Reshaping a nanobody against a DUF6566 protein

The target, a DUF6566 domain-containing protein from Pseudomonadota: MASSLQVGKYLISPIIRTLGPDRWSAAVSIRSGRGSMTHDRVMRLQPVFGNRDDAARHATEHGLAWIDAAGAAPMPSLATP

The starting nanobody: QVQLVESGGGLVRTGGSLRLSCAASGSVNSNYSFKWYRQAPGLQREWIATIYSRRKPIYASSVEGRFTGSRENEETVYLYLNNLEPEDTAVYYCEVTNLRTQESYWGQGTQVTVSS

Modelled complex:
Amino acid sequence: MASSLQVGKYLISPIIRTLGPDRWSAAVSIRSGRGSMTHDRVMRLQPVFGNRDDAARHATEHGLAWIDAAGAAPMPSLATP
Amino acid sequence: QVQLVESGGGLVRTGGSLRLSCAASGSVNSNYSFKWYRQAPGLQREWIATIYSRRKPIYASSVEGRFTGSRENEETVYLYLNNLEPEDTAVYYCEVTNLRTQESYWGQGTQVTVSS
Repeated sequence: MASSLQVGKYLISPIIRTLGPDRWSAAVSIRSGRGSMTHDRVMRLQPVFGNRDDAARHATEHGLAWIDAAGAAPMPSLATP
Repeated sequence: QVQLVESGGGLVRTGGSLRLSCAASGSVNSNYSFKWYRQAPGLQREWIATIYSRRKPIYASSVEGRFTGSRENEETVYLYLNNLEPEDTAVYYCEVTNLRTQESYWGQGTQVTVSS
């Protein structure tokens, strides 16, 4: 089970699935929002990974790279909103 | 429209080294990440490395410590393959992904053959 990461207003959550022996897929959920309004974006990663740790690491880094490309990094917050 | 051309593959002995290149054409900038994959005959494509503009590269655990990626400029990346073994024999592919749209583009591949 991969851990979520809070970066400013964003919560990055890897979604890791086995596809069989030594085959893992990854997606990443990026949740943001304020008050009663939240947004959730799920991005599926193309690679099939040889192990769970590689899948989780890549999902987290993809989420971080997406946040960098979006140009937003408000205040850091605790691991759970 | 983005086109990618890989180069630098070849035949090398076990323990040898190669440098692969991937050159993009079109409007590739810092909002794009590059990836390297490989595919041996009869096997599924395997992710090797991801090279970002503003973050450190990440590597598959199977090649960590032996392969190093770098970004020469916004449109060109390298993959240094060191301490090569016969199991590294594969066609190596470059892929670039627009981090804002998630659109991706692929090269044709370059063959790496590692002999005993």

The site centers on a target helix running from D54 to A70, beside a strand and loop spanning M43 to N51. The nanobody meets it mainly with CDR2, CDR3 and framework residues such as W47. Numbering is sequential along each chain, with no antibody scheme applied. All structures and binding outcomes here are computed, and none is measured. Each variant is built from and compared with the working design, the best one so far.

The first replacement, Q102->M in CDR3, is predicted to stabilize the complex. Glutamine lies against target M43 and hydrogen-bonds to target H62. Methionine gives up that bond and rests against both residues, while binder R100 loses contact with target A69. A flexible, nonpolar side chain seems to suit this partly greasy spot, and M102 is kept.

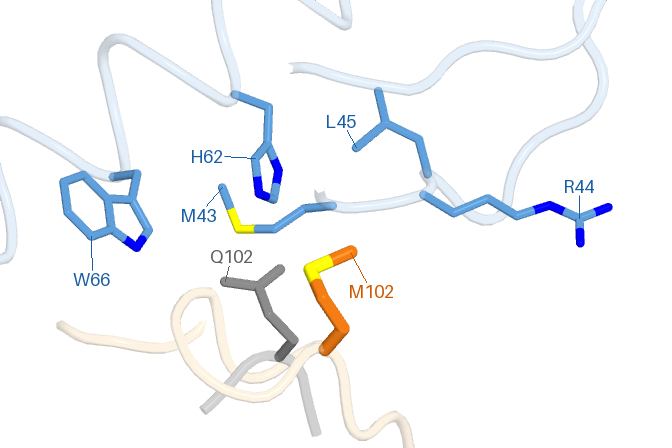
Q102->M, with the old side chain gray, the new one orange, and target residues including M43, L45 and H62 blue. Dashes in these pictures mark polar contacts in a single prediction; the text counts only contacts that most of the models share.

With Y52->F in CDR2 and R100->S in CDR3, computed binding goes up. The ring at 52, now without its hydroxyl, keeps target E61 and A65 and adds H62. Serine gives up arginine's contact with target A70 and only grazes R41 and W66. A snugger ring is a plausible cause, but either replacement could be responsible. Both enter the working design.

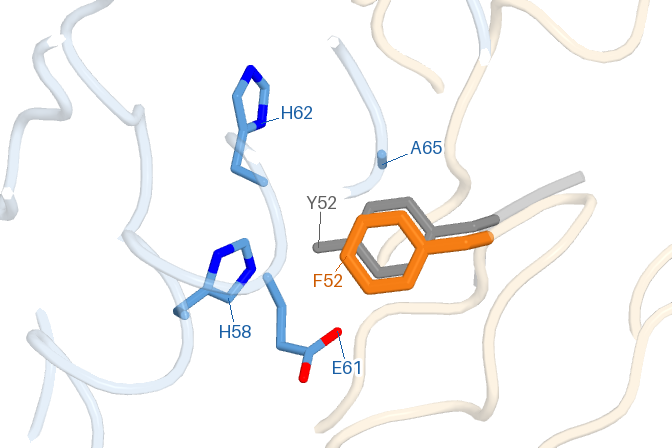
Y52->F beside target H58, E61, H62 and A65.

A variant carrying R55->N and Y59->D, both in CDR2, is predicted to bind much more weakly. Binder R55 forms salt bridges with target E61 and D68 and lies along L64 and A65, whereas the short, neutral asparagine hardly reaches D68. Position 59 loses its backbone hydrogen bond to target R57. Making the binder more negative probably suits this acidic helix poorly, and the variant is dropped.

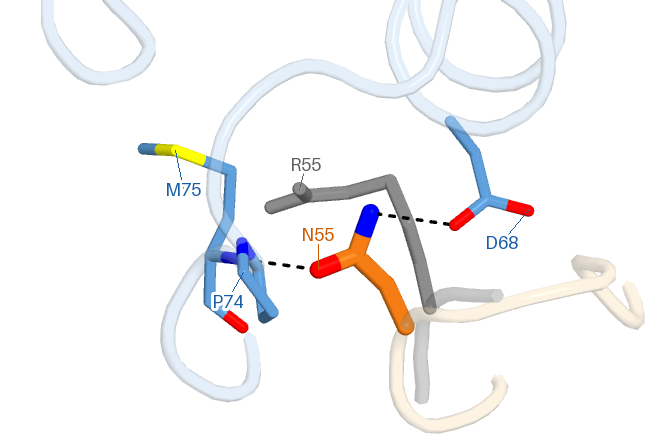
R55->N near target D68, P74 and M75, with the old binder laid onto the new pose.

Combining L99->R and S100->A in CDR3 sends computed binding sharply down. In the working design, L99 touches target A65 and S100 contributes little contact. The variant cannot be placed reliably on the target, so its contacts offer no explanation. Neither replacement is kept.

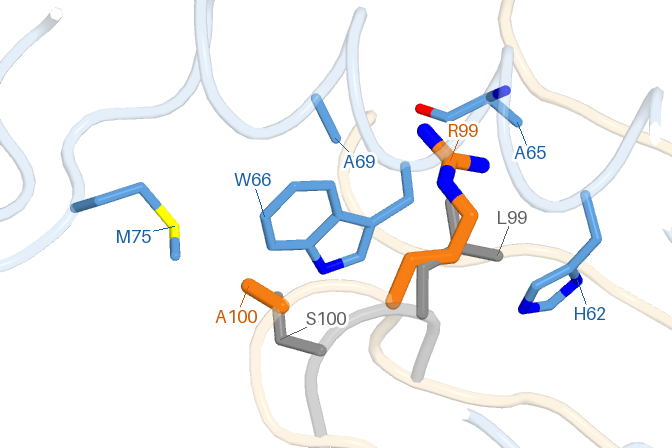
L99->R and S100->A with target H62, A65, W66 and A69.

R54->T in CDR2, together with S100->R, leaves computed binding about the same. Threonine hydrogen-bonds to target D68, which R54 only brushes, and the new R100 bonds to the backbone of target A69. However, binder R55 loses its salt bridge to D68. The gains and the loss may cancel, and the working design stands.

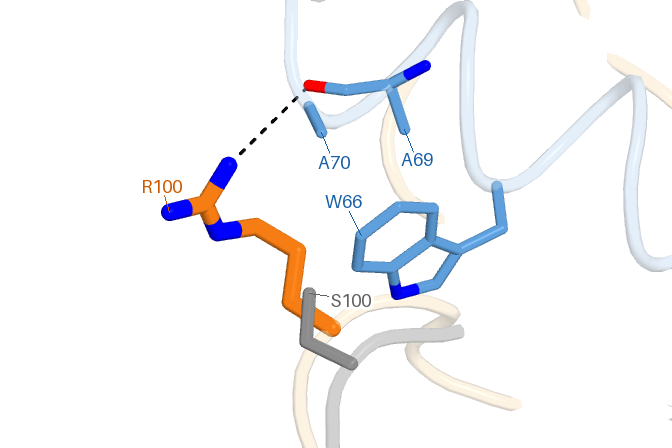
S100->R beside target W66, A69 and A70.

The pair I58->L in CDR2 and S104->R in CDR3 is predicted to destabilize the complex greatly. Leucine retains isoleucine's contacts with target H58 and E61 and adds R57. Arginine leans against target Q46 but lacks serine's hydrogen bond to it. That missing bond or the altered branching at 58 could be the cost, and the pair is discarded.

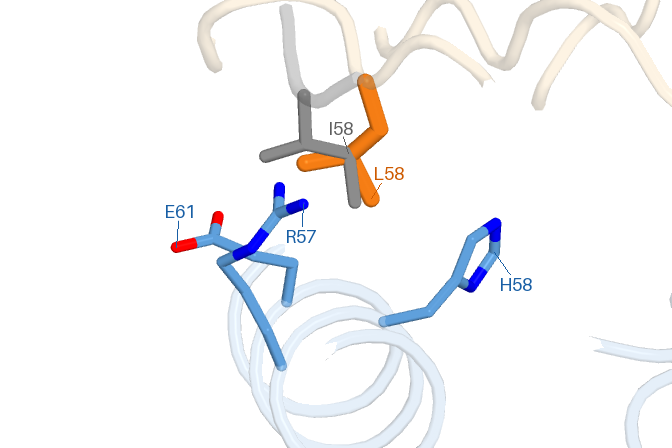
I58->L against target R57, H58 and E61.

On its own, K35->T in CDR1 makes little difference to computed binding. The shorter threonine nearly loses lysine's contact with target P47, while binder E95 settles against target Q46. The lysine appears dispensable, but the replacement is not adopted here.

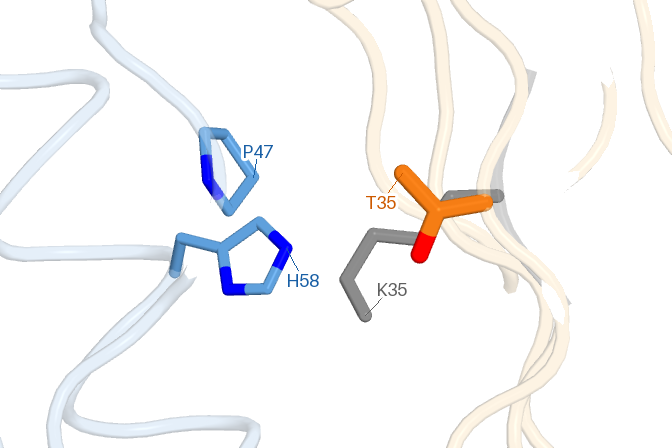
K35->T near target P47 and H58.

With R54->S and S100->N, predicted binding holds level. Serine hydrogen-bonds to target D68, and asparagine to target R41 and W66, where the old residues make only glancing contact. Such bonds may do little more than replace bonds to water. The working design keeps R54 and S100.

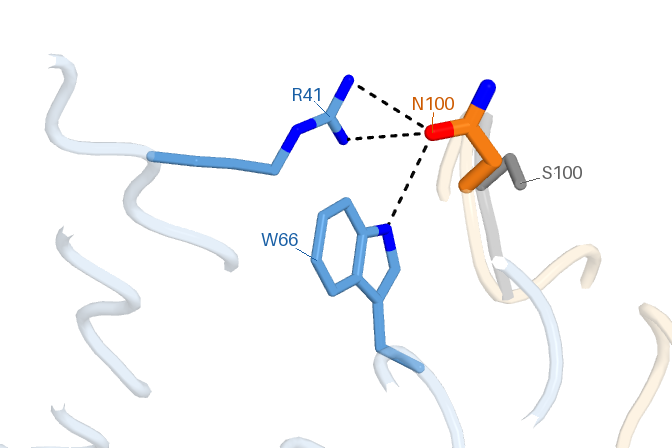
S100->N beside target R41 and W66.

T50->L in CDR2 plus S104->N gives a variant predicted to bind far more weakly. Leucine still touches target H58 but cannot make threonine's hydrogen bond to it, and asparagine all but loses target Q46. New contacts from binder K35 to target H58 and binder S61 to target N51 do not compensate. A small hydroxyl side chain probably matters at one or both replaced positions, and T50 and S104 stay.

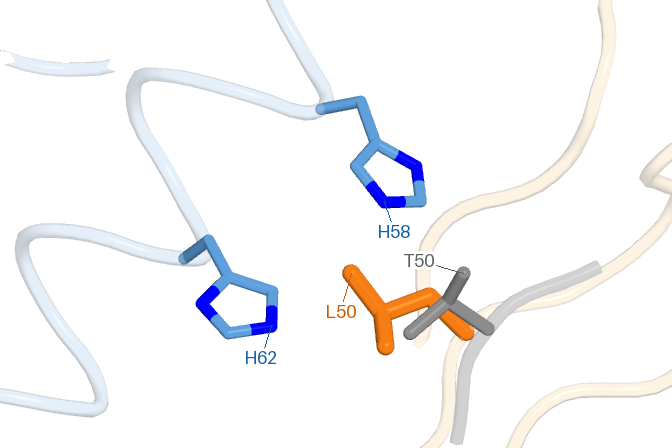
T50->L beside target H58 and H62.

K35->T returns alongside S100->F, and the variant is predicted to bind more tightly. Threonine again just skims target P47 as binder E95 meets target Q46. Phenylalanine covers target W66, A69 and A70, a nonpolar patch that serine leaves largely open. Since K35->T alone is neutral in the same background, the gain likely comes from adding this hydrophobic cover. Both replacements are carried forward.

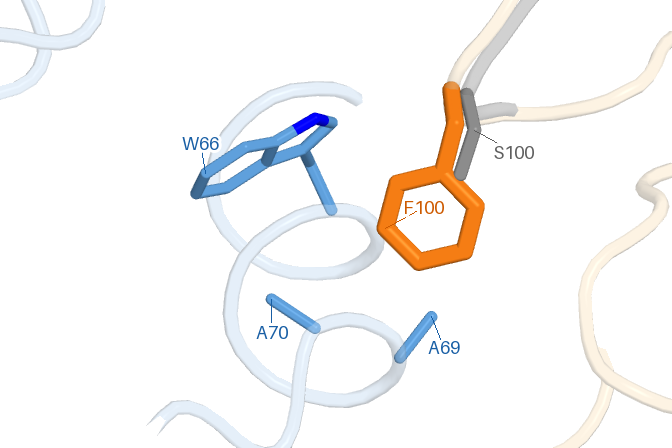
S100->F with target W66, A69 and A70.

After F52->D, computed binding falls steeply. Aspartate remains against target E61 and A65 but loses H62, and it puts a negative charge next to that of E61. Among other shifts, binder E95 leaves target Q46 and binder M102 leaves target L45. Charge repulsion and removal of the ring are the likely causes, so F52 remains.

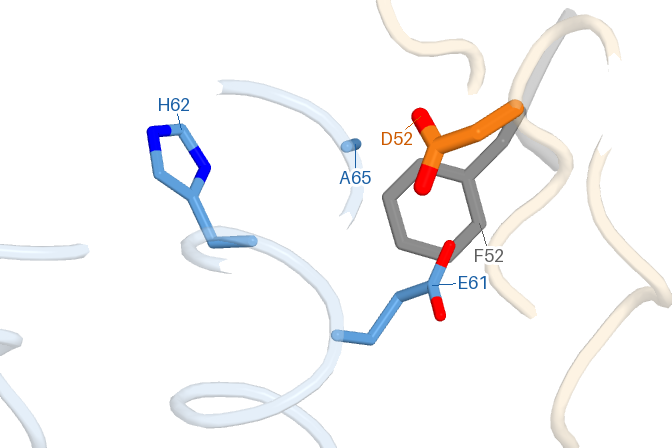
F52->D beside target E61, H62 and A65.

Pairing F52->I with E95->R in CDR3 is predicted to destabilize the complex severely. The variant removes the ring that rests on target E61, H62 and A65, and reverses the charge next to target Q46. Its modelled position is too uncertain to show new contacts or which replacement is at fault. It is set aside.

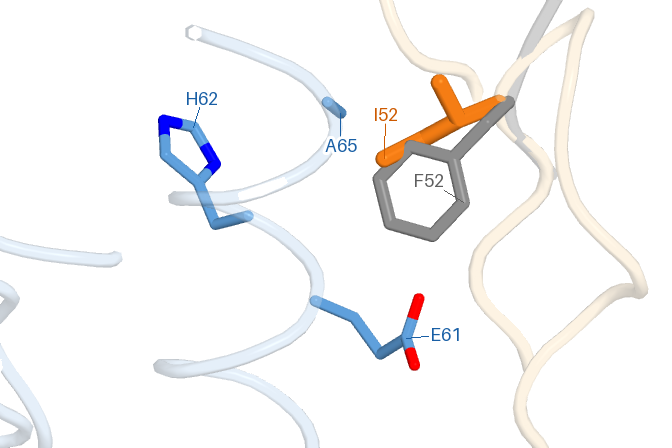
F52->I near target E61, H62 and A65, with the variant laid onto the earlier design's pose.

When T50->S accompanies F100->W, computed binding goes down. Serine preserves the hydrogen bond and contact with target H58. Tryptophan keeps target A69, reaches A73 and makes a backbone hydrogen bond to R41, but leaves W66 and A70. Binder L99 gains target H62, while binder M102 loses target L45. The larger ring may fit less well, or threonine's methyl group may be missed. The working design is unchanged.

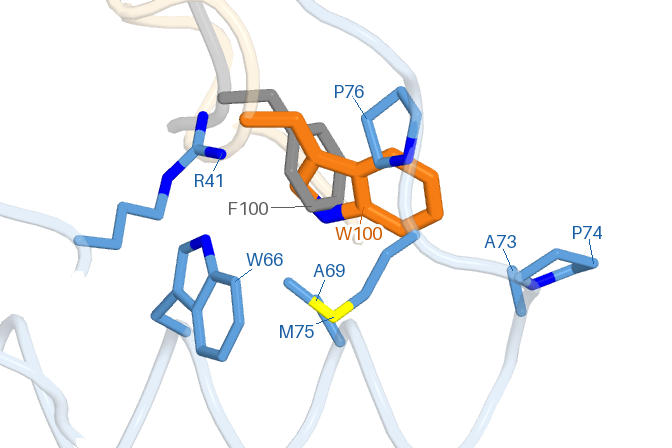
F100->W among target R41, W66, A69 and A73.

The variant with Y59->H and F100->P is predicted to bind about as tightly as the working design. Histidine maintains the backbone hydrogen bond to target R57. Proline retains only A69 of the target's nonpolar patch, and binder M102 loses target L45. In possible compensation, binder N31 reaches target A69 and binder R54 bonds to the backbone of target D68. Neither replacement is taken up.

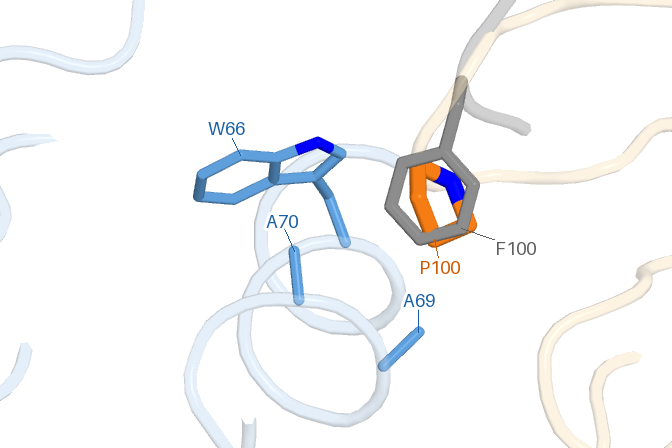
F100->P beside target W66, A69 and A70.

Together, I58->K and F100->N lower computed binding by a wide margin. Lysine gains a salt bridge to target E61 but loses isoleucine's contact with target H58. Asparagine exchanges the ring's nonpolar contacts for hydrogen bonds to target R41 and W66, and binder E95 parts from target Q46. The polar links appear to be a poor trade for hydrophobic contact, so I58 and F100 stay.

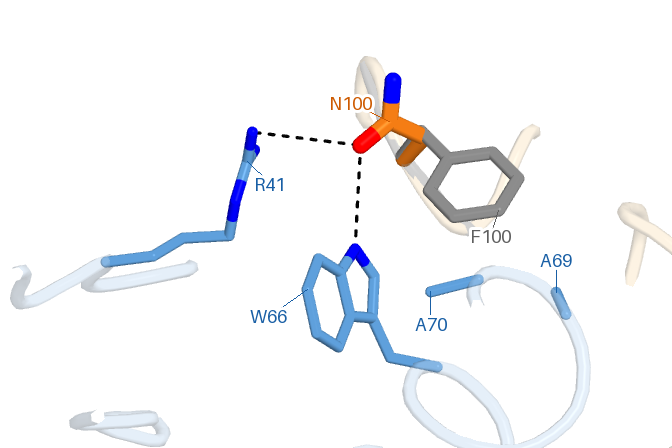
F100->N with target R41, W66, A69 and A70.

A variant with F52->N and L99->M is expected to bind much more weakly. Asparagine offers a hydrogen bond to target E61 in place of the ring's broad contact. Methionine extends beyond leucine's target A65 to H62 and W66, yet binder F100 loses W66, binder R55 loses A65 and binder E95 loses target Q46. Loss of the ring would fit the other results at 52, though methionine may also disturb its neighbors. The variant is not kept.

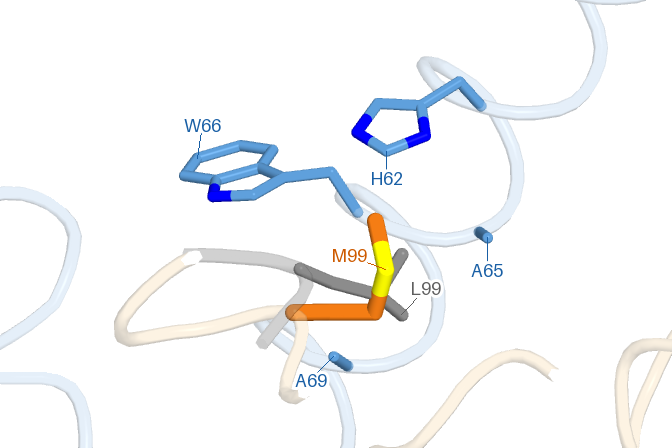
L99->M among target H62, A65, W66 and A69.

The best design overall carries K35->T, Y52->F, R100->F and Q102->M, and is predicted to bind far more tightly than the start, with a confidently modelled interface.

Its sequence: QVQLVESGGGLVRTGGSLRLSCAASGSVNSNYSFTWYRQAPGLQREWIATIFSRRKPIYASSVEGRFTGSRENEETVYLYLNNLEPEDTAVYYCEVTNLFTMESYWGQGTQVTVSS

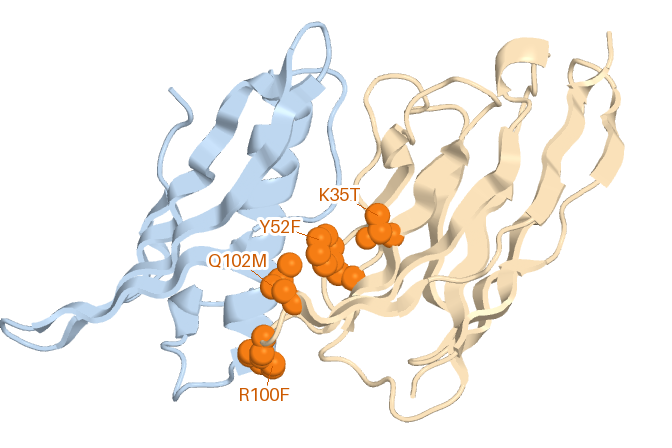
The whole final complex, with the target pale blue, the binder pale orange and the side chains that differ from the start as orange spheres.

Against this target, the predictions favor nonpolar side chains along the helix and neighboring strand. That means binder F52 over target E61, H62 and A65, binder M102 against target M43, L45 and H62, and binder F100 on target W66, A69 and A70, although proline at 100 does about as well when paired with Y59->H. Framework Y37, W47 and S61 also form part of the binder's interface but are never varied.

On the less certain evidence of paired replacements, the predictions also favor keeping hydrophobic I58 and L99 in the binder, a long positive side chain at 55 for target E61 and D68, and small hydroxyl side chains at 50 and 104 for target H58 and Q46. They disfavor removing the ring at 52, notably for a negative charge, and swapping hydrophobic contact for extra hydrogen bonds or salt bridges.